The target is a nonstructural protein from Microviridae sp., or possibly one domain of it: MLMQVFSILDVKTGAFGSPFFAFNVSVAQRNVAAAVRDGESMLSKFPGDFQLFQIGSFDDGSGLLEPMVPPLAVCNVASLREVVHAS

The starting binder is a 94-residue minibinder: MLTKKEVLEEFYDETAKIIVEFARENLGQNPTLKQARDVVDFYAEENGGDIEVVMANIIESQAGFFDDPEVLKKFVKALLKVLRKALKEYREAQ

Computed backbone of the complex, before any changes:
Amino acid sequence: MLMQVFSILDVKTGAFGSPFFAFNVSVAQRNVAAAVRDGESMLSKFPGDFQLFQIGSFDDGSGLLEPMVPPLAVCNVASLREVVHAS
Amino acid sequence: MLTKKEVLEEFYDETAKIIVEFARENLGQNPTLKQARDVVDFYAEENGGDIEVVMANIIESQAGFFDDPEVLKKFVKALLKVLRKALKEYREAQ
């Protein structure tokens, strides 16, 4: 199965965080949105400082890791804060 | 004649195409249409199909990647054109 590889860029330090896997971009966004919304992380406190990128893929059948060059900009993490649906 | 569902699908696809085009032209990236659709789909699911809110969230999600204010202005203008078309078609759809 082909898994996608993601990382979050801290724009203040210029450093990418530890890579993580998701089946696709939508799942990655959902997982990061959960971290933003939990209130306990730097992502929660300073979401404007972080950007989500797709950095590669991993095939669990072959063990091959393929980098994405350049990394693909997915979204600014601030956009993953709780959506105001306003009732 | 388009159904409301078909109007929404067209809106999501056209929005994703604009994301692909601007990423290729201005960011040196080469996303697939599916990768851009996954971004759009996240906001579509979160907002229950309210395409005005979906578009606002998409603009917020993408705008920070464009450093040149003229590129950003063109990006937003292209997205708002897609939104206006979809709003009109949605009102007319079955």

The site spans target strands, which carry Gln51, Phe53, Gln54 and Leu72 to Asn76, and helices, which carry Val25 to Arg37 and Ala78 to Leu80. The binder meets it with its second and third helices and the loop holding its Gln29 and Pro31. All structures and outcomes here are computed predictions of the interface, not measurements. Substitutions always refer to the binder, and each candidate is compared with the parent sequence, the best design so far.

Problem. Is binding predicted to be tighter or looser after E46Q/F65H?

Solution. Looser. In the binder's third helix, Phe65 lies against target Gln51, Phe53 and Ala73 to Asn76, whereas the smaller, more polar histidine keeps only Ala73 and Cys75. In the second helix, neutral Gln46 gives up the salt bridge to target Arg37 and rests on Val83. Either loss could be responsible.

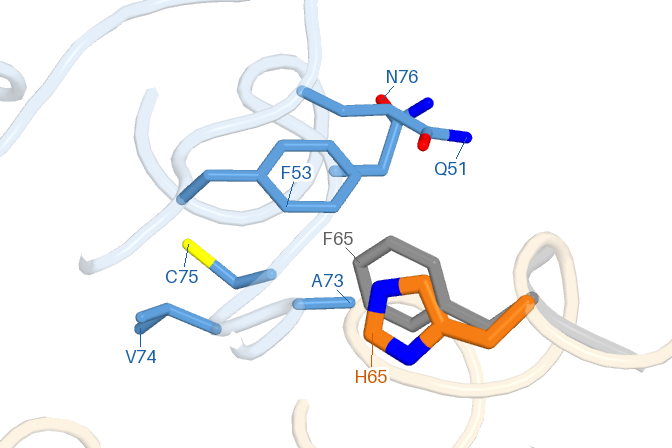
F65H beside target Gln51, Phe53 and Ala73 to Asn76, with the old side chain gray, the new one orange and target residues blue. In every panel, a dashed line is a polar contact in that particular model; only those that persist from model to model count as bonds in the text.

Problem. Does the K34G/F42W/F65Y candidate hold the target more tightly?

Solution. Seemingly not; its predicted grip loosens greatly, and no reliable complex emerges. Binder Phe42 normally packs against target Gln29, Arg30, Ala33 and Leu80. Tryptophan may crowd that space, and tyrosine adds a hydroxyl to the closely packed ring at 65. Binder Lys34 has no lasting contact, but glycine could weaken its helix.

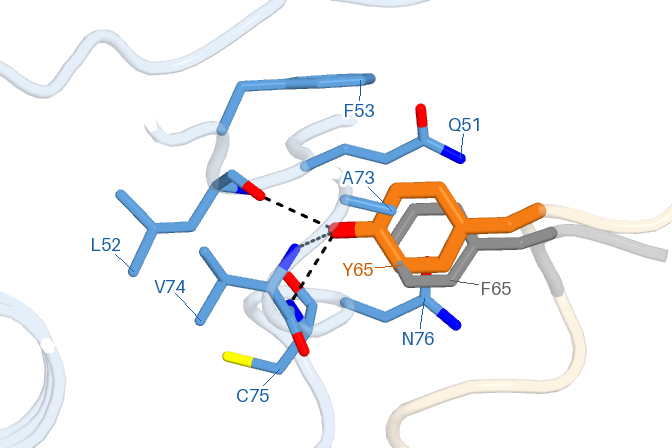
F65Y with target Gln51 to Phe53 and Ala73 to Asn76.

Problem. Estimate whether D38Y/E60Q improves, impairs or maintains binding.

Solution. It likely maintains predicted binding. Tyr38, in the binder's second helix, keeps aspartate's contacts with target Val25 and Ser26 and adds Asn24. Gln60, in the third, stays on target Ser79 but loses the salt bridge to Arg81. Binder Tyr43 gains a hydrogen bond to the target Ser79 backbone, while binder Gln35 loses one to target Gln54. These changes may offset one another, and the parent sequence stays.

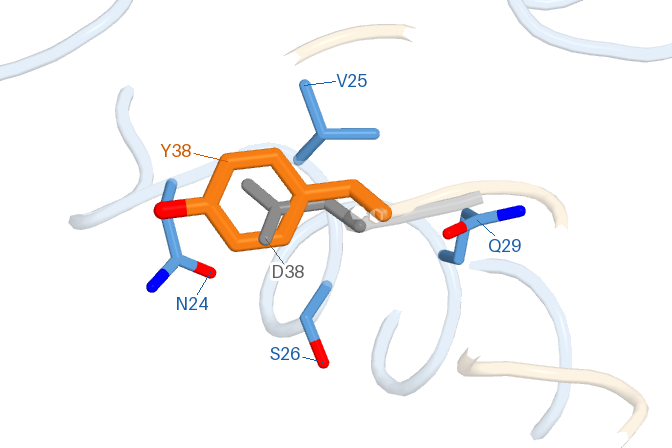
D38Y near target Asn24, Val25, Ser26 and Gln29.

Problem. Tighter or looser after D38L/V39S/F42K?

Solution. Much looser, by prediction, with no dependable placement on the target. All three substitutions lie in the binder's second helix, where Val39 only grazes target Val25, Gln29 and Val74. Lysine at 42 is a plausible culprit, since it replaces a hydrophobic ring with a positive charge near target Arg30, but it is not tested alone.

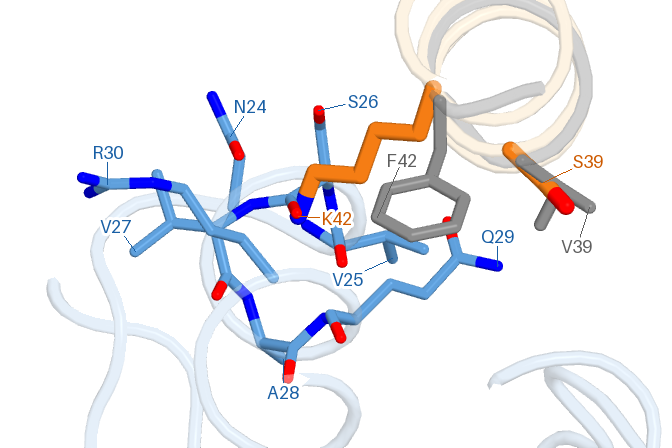
F42K and V39S laid onto the parent's pose, with target Asn24 to Arg30.

Problem. Does D38N/E46N/E60N give the binder a firmer hold?

Solution. Seemingly not; the predicted hold is far weaker, and the binding position is uncertain. Neutral asparagines cannot make the salt bridges from binder Glu46 to target Arg37 and from binder Glu60 to target Arg81. Asparagine is also a poor helix former, and all three positions are helical, so charge may be only part of the cause.

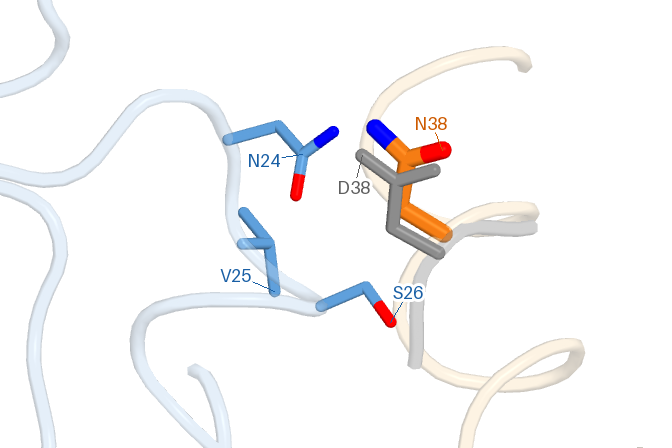
D38N beside target Asn24, Val25 and Ser26.

Problem. Estimate whether N47Q/F65L strengthens, weakens or preserves binding.

Solution. It likely weakens predicted binding severely, leaving no trustworthy complex. Binder Asn47 merely brushes target Val83 and His85, so suspicion falls on position 65. Leucine is hydrophobic too, but may lack the broad, flat face needed to span the target strands at Phe53 and Val74.

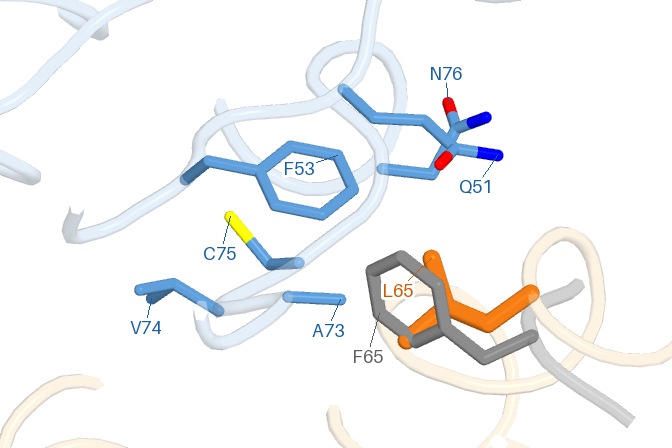
F65L against target Gln51, Phe53 and Ala73 to Asn76.

Problem. Is modelled binding tighter or looser after V39I/F42M/E46F?

Solution. Looser. Binder Ile39 now packs against target Val74, but Met42 keeps only target Gln29 and Leu80, losing Arg30 and Ala33. Phe46 trades the salt bridge to target Arg37 for a glancing touch on Val83. Binder Gln29 also loses its hydrogen bond to the target Ala73 backbone. The added packing apparently cannot cover these losses.

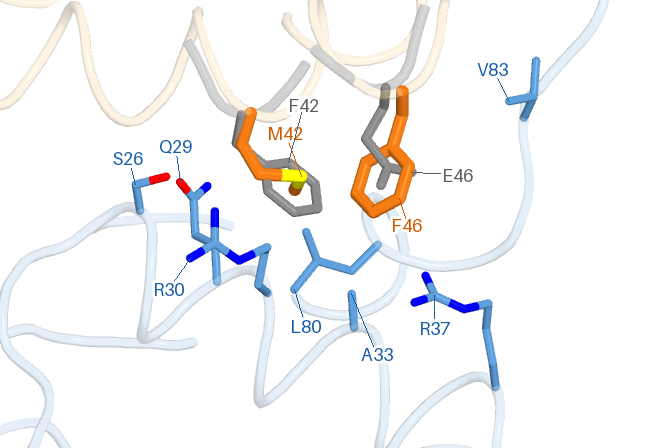
F42M and E46F near target Gln29, Arg30, Ala33, Arg37, Leu80 and Val83.

Problem. Does the Q35K/D38Q/V39T candidate grip the target more tightly?

Solution. Seemingly not; its predicted grip stays similar. Binder Lys35 preserves the hydrogen bond to target Gln54 but no longer packs on Leu72. Gln38 lies against target Asn24 and Val25, and its backbone bonds to Ser26. Thr39, like valine, makes only slight contact. This stretch of the second helix seems to tolerate some polar exchanges, and the parent sequence is kept.

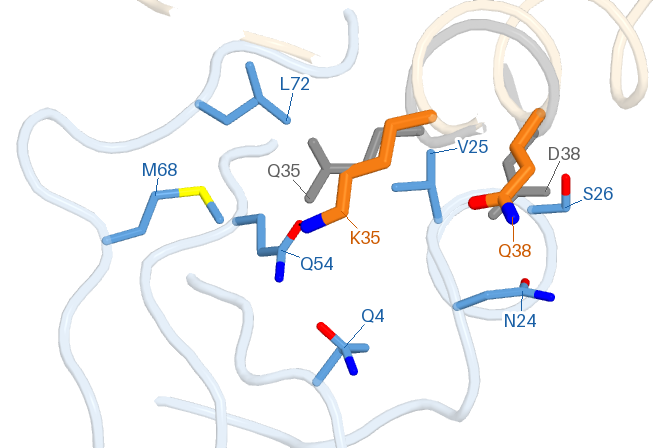
D38Q and Q35K with target Asn24 to Ser26, Gln54 and Leu72.

Problem. Estimate whether P31F/F42A/Q62M improves, impairs or maintains binding.

Solution. It likely impairs predicted binding badly, and no convincing arrangement is found. Alanine removes the ring at binder position 42, and methionine cannot reproduce the hydrogen bond from binder Gln62 to the target Val74 backbone. Replacing Pro31 may also reshape the binder loop resting on target Leu72. The effects cannot be separated.

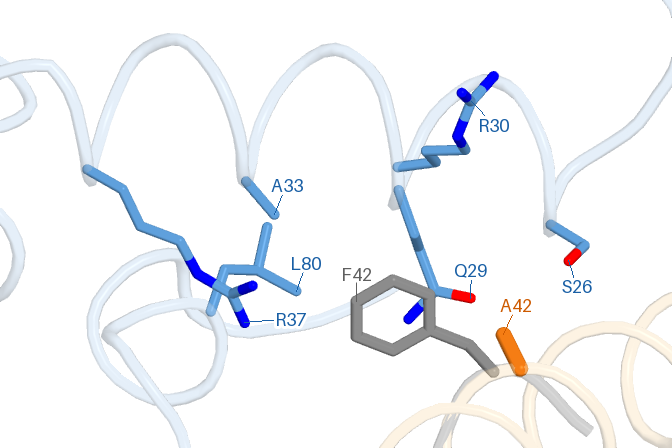
F42A laid onto the parent's pose, with target Gln29, Arg30, Ala33 and Leu80.

Problem. Tighter or looser after D38S/Q62E?

Solution. The prediction is far looser, without a reliable binding position. Serine offers target Val25 and Ser26 less surface than aspartate does. Glutamate has nearly the shape of binder Gln62, but ordinarily cannot donate a hydrogen bond. If the bond to the target Val74 backbone relies on glutamine as donor, that could explain the loss.

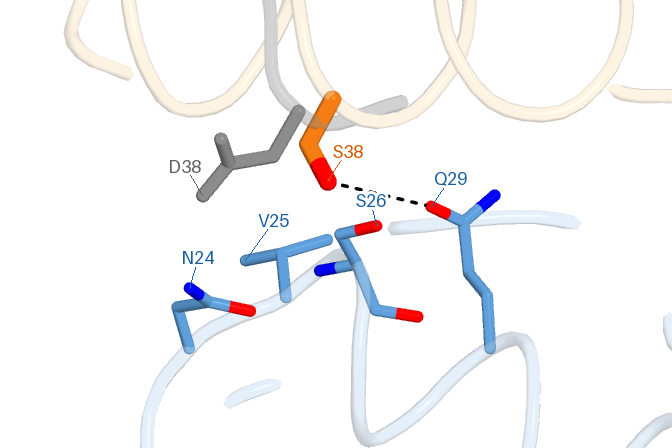
D38S near target Asn24, Val25, Ser26 and Gln29.

Problem. Does D38E/F42L/F65V make the binder hold on more tightly?

Solution. Seemingly not; the predicted grip is much looser, and the model cannot place the binder with confidence. Glu38 keeps the negative charge beside target Val25 and Ser26, but both interface phenylalanines become smaller aliphatic residues. Hydrophobic character alone is probably insufficient to cover the surfaces around target Leu80 and Phe53.

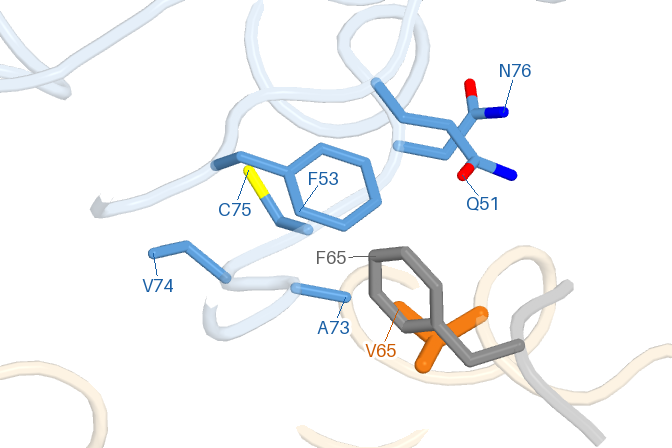
F65V beside target Gln51, Phe53 and Ala73 to Asn76.

Problem. Estimate whether A23S/D67K strengthens, weakens or preserves binding.

Solution. It likely strengthens predicted binding. Binder position 23, in the first helix, and position 67, in the loop after the third, have no persistent target contact before or after, so contacts do not explain the gain. An effect on the binder's shape or charge is possible. Both substitutions enter the parent sequence.

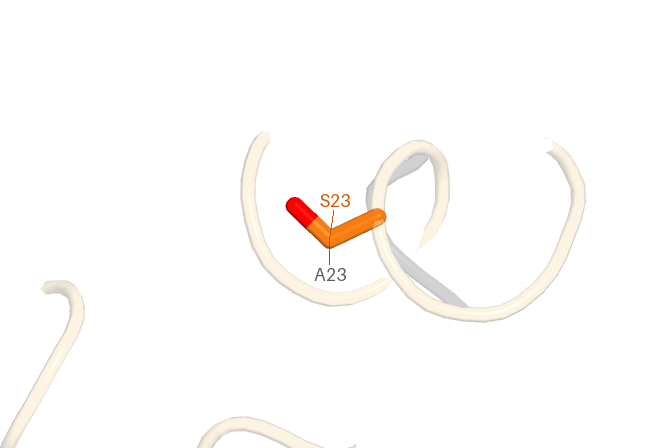
A23S, with no target residue close enough to be drawn.

Problem. Is binding expected to be tighter or looser after E60L/E92K?

Solution. Looser. Binder Leu60 still packs on target Ser79 but cannot form the salt bridge to Arg81, while the backbone of binder Asp38 gains a hydrogen bond to target Ser26. Position 92, in the binder's fourth helix, has no steady contact. The lost bridge may matter, but D38Y/E60Q tolerates that loss, so the distant charge reversal is also a suspect.

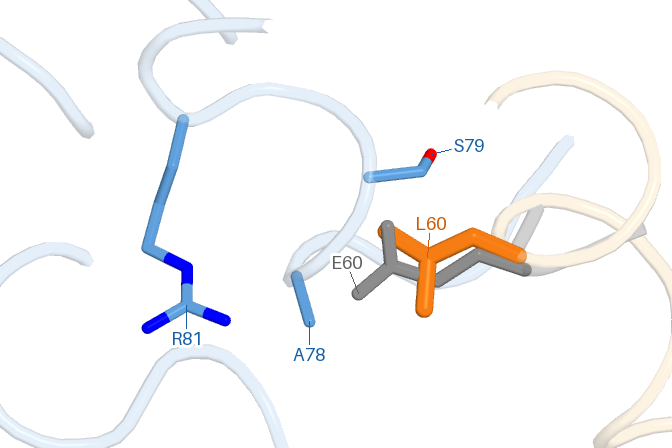
E60L with target Ala78, Ser79 and Arg81.

Problem. Does the E46N/E60L/A63Q candidate hold the target more firmly?

Solution. Seemingly not; its predicted hold loosens sharply. The salt bridges to target Arg37 and Arg81 both disappear. Binder Asn46 rests on target Val83, and binder Phe42 gains Val83 while losing Ala33. Leu60 stays on target Ser79 and bonds through its backbone to Asn76, which Gln63, like alanine, only skims. Glu46 may help keep the binder's second helix seated.

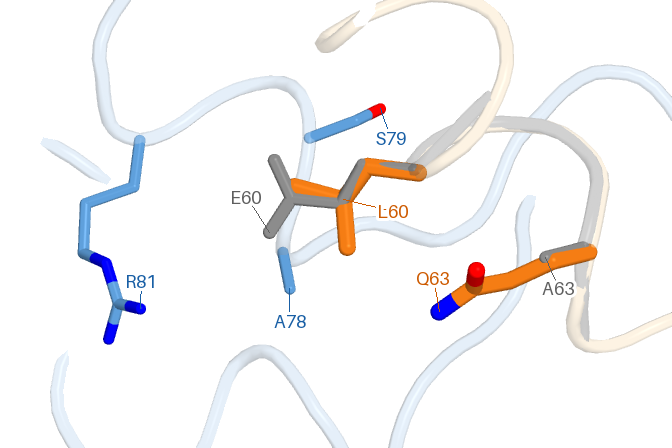
E60L and A63Q near target Ala78, Ser79 and Arg81.

Problem. Estimate whether F42I/Y43A/E60T improves, impairs or maintains binding.

Solution. It likely impairs predicted binding greatly, with no credible complex. Binder Tyr43 hydrogen-bonds to target Ser79 and packs against Ser79 and Leu80, a reach alanine lacks. Ile42 removes the neighboring ring, and Thr60 cannot form a salt bridge with target Arg81. Together they probably strip too much from around this short target helix.

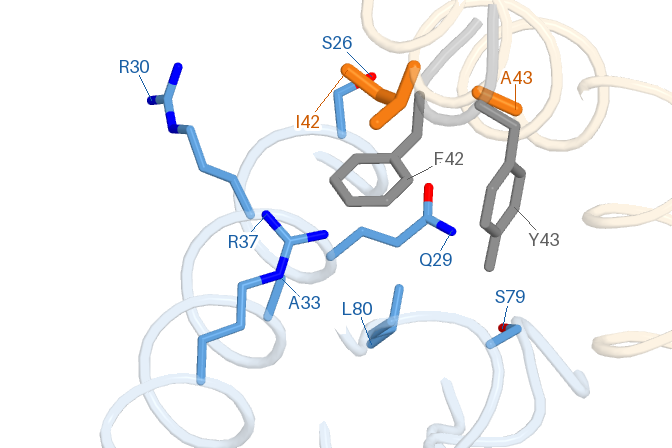
F42I and Y43A laid onto the parent's pose, with target Gln29, Arg30, Ala33, Ser79 and Leu80.

Problem. Tighter or looser after Y43Q/E60L/K73E?

Solution. Much tighter, by prediction. Binder Gln43 gives up tyrosine's packing and hydrogen-bonds to the target Ser79 backbone. Leu60 loses the bridge to target Arg81 but packs on Ala78 as well as Ser79. Position 73, in the binder's fourth helix, makes no regular contact.

Elsewhere, binder Gln35 gains target Val25 and binder Asp38 gains hydrogen bonds to target Ser26 and Gln29, although binder Ser61 loses one to target Asn76. The slimmer residue at 43 may let the second helix settle better. Since E60L also appears in weaker candidates, the credit belongs to the combination, and all three substitutions enter the parent sequence.

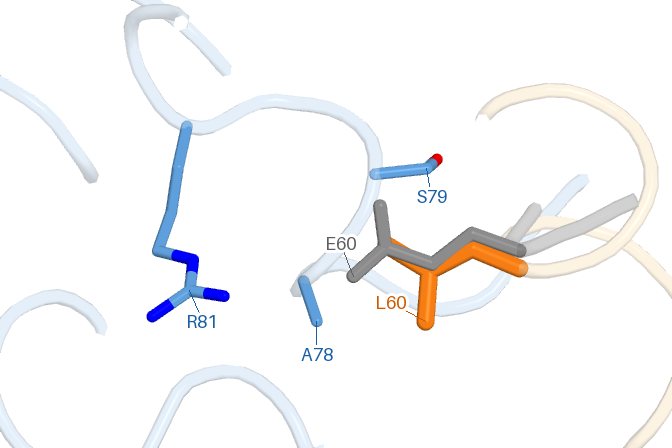
E60L beside target Ala78, Ser79 and Arg81.

Problem. Does D38Y/D50E/F65L tighten the binder's grip?

Solution. Seemingly not; the predicted grip is far looser. Binder Leu65 reaches only target Gln51 and Ala73, losing Phe53, Val74 and Cys75. Tyr38 adds target Asn24 but drops aspartate's hydrogen bond to the Ser26 backbone. Position 50, in a binder loop, has no steady contact. Tyr38 is tolerated in an earlier candidate, so the missing ring at 65 is the likelier cause.

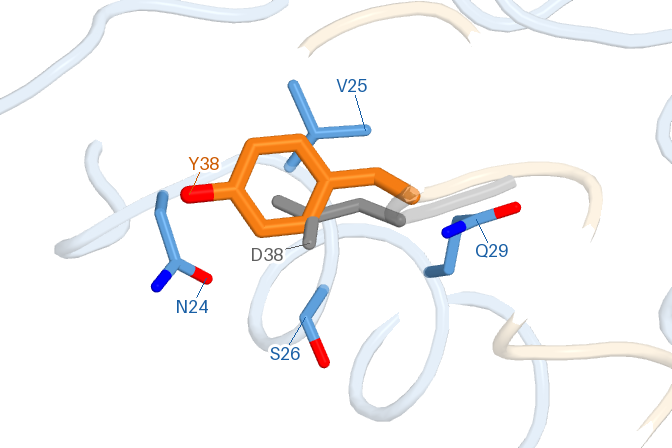
D38Y with target Asn24, Val25, Ser26 and Gln29.

Problem. Estimate whether Q29W/V39Y strengthens, weakens or preserves binding.

Solution. It likely weakens predicted binding drastically, and the binder finds no well-defined position. Binder Gln29 hydrogen-bonds to the target backbone at Pro71 and Ala73, which tryptophan is unlikely to reproduce. Binder Val39 packs on target Val74 in this parent, and tyrosine may be too bulky there.

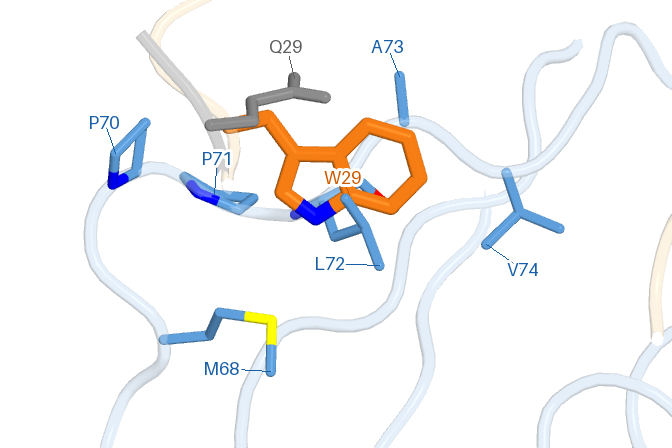
Q29W laid onto the parent's pose, with target Met68 and Pro70 to Val74.

The best design carries A23S/Y43Q/E60L/D67K/K73E. It has a confidently modelled interface and is predicted to bind far better than the start: MLTKKEVLEEFYDETAKIIVEFSRENLGQNPTLKQARDVVDFQAEENGGDIEVVMANIILSQAGFFKDPEVLEKFVKALLKVLRKALKEYREAQ

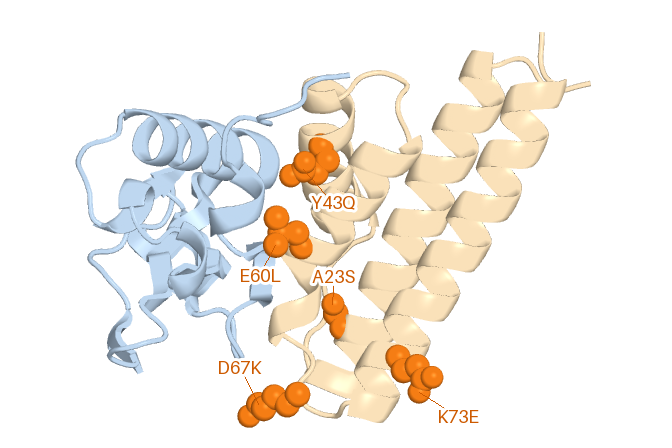
The final complex, with the target pale blue, the binder pale orange and side chains that differ from the start as orange spheres.

For this target, the predictions favor phenylalanine at binder position 42, against target Gln29, Ala33 and Leu80, and at 65, across the target strands at Phe53 and Ala73 to Cys75. They favor glutamines at binder positions 29 and 62, bonding to the target backbone, and glutamate at 46, facing target Arg37. Every candidate that replaces one of these fares worse, though always with other substitutions present.

Near target Ala78 and Ser79, the predictions favor binder Gln43 with Leu60, accompanied by Glu73, and the salt bridge to target Arg81 appears dispensable. Binder positions 35 and 38 accept some polar alternatives, while 39 seems best kept compact. The changes to avoid are shrinking or enlarging the two phenylalanines, removing the amides that bond to the target backbone, and neutralizing binder Glu46.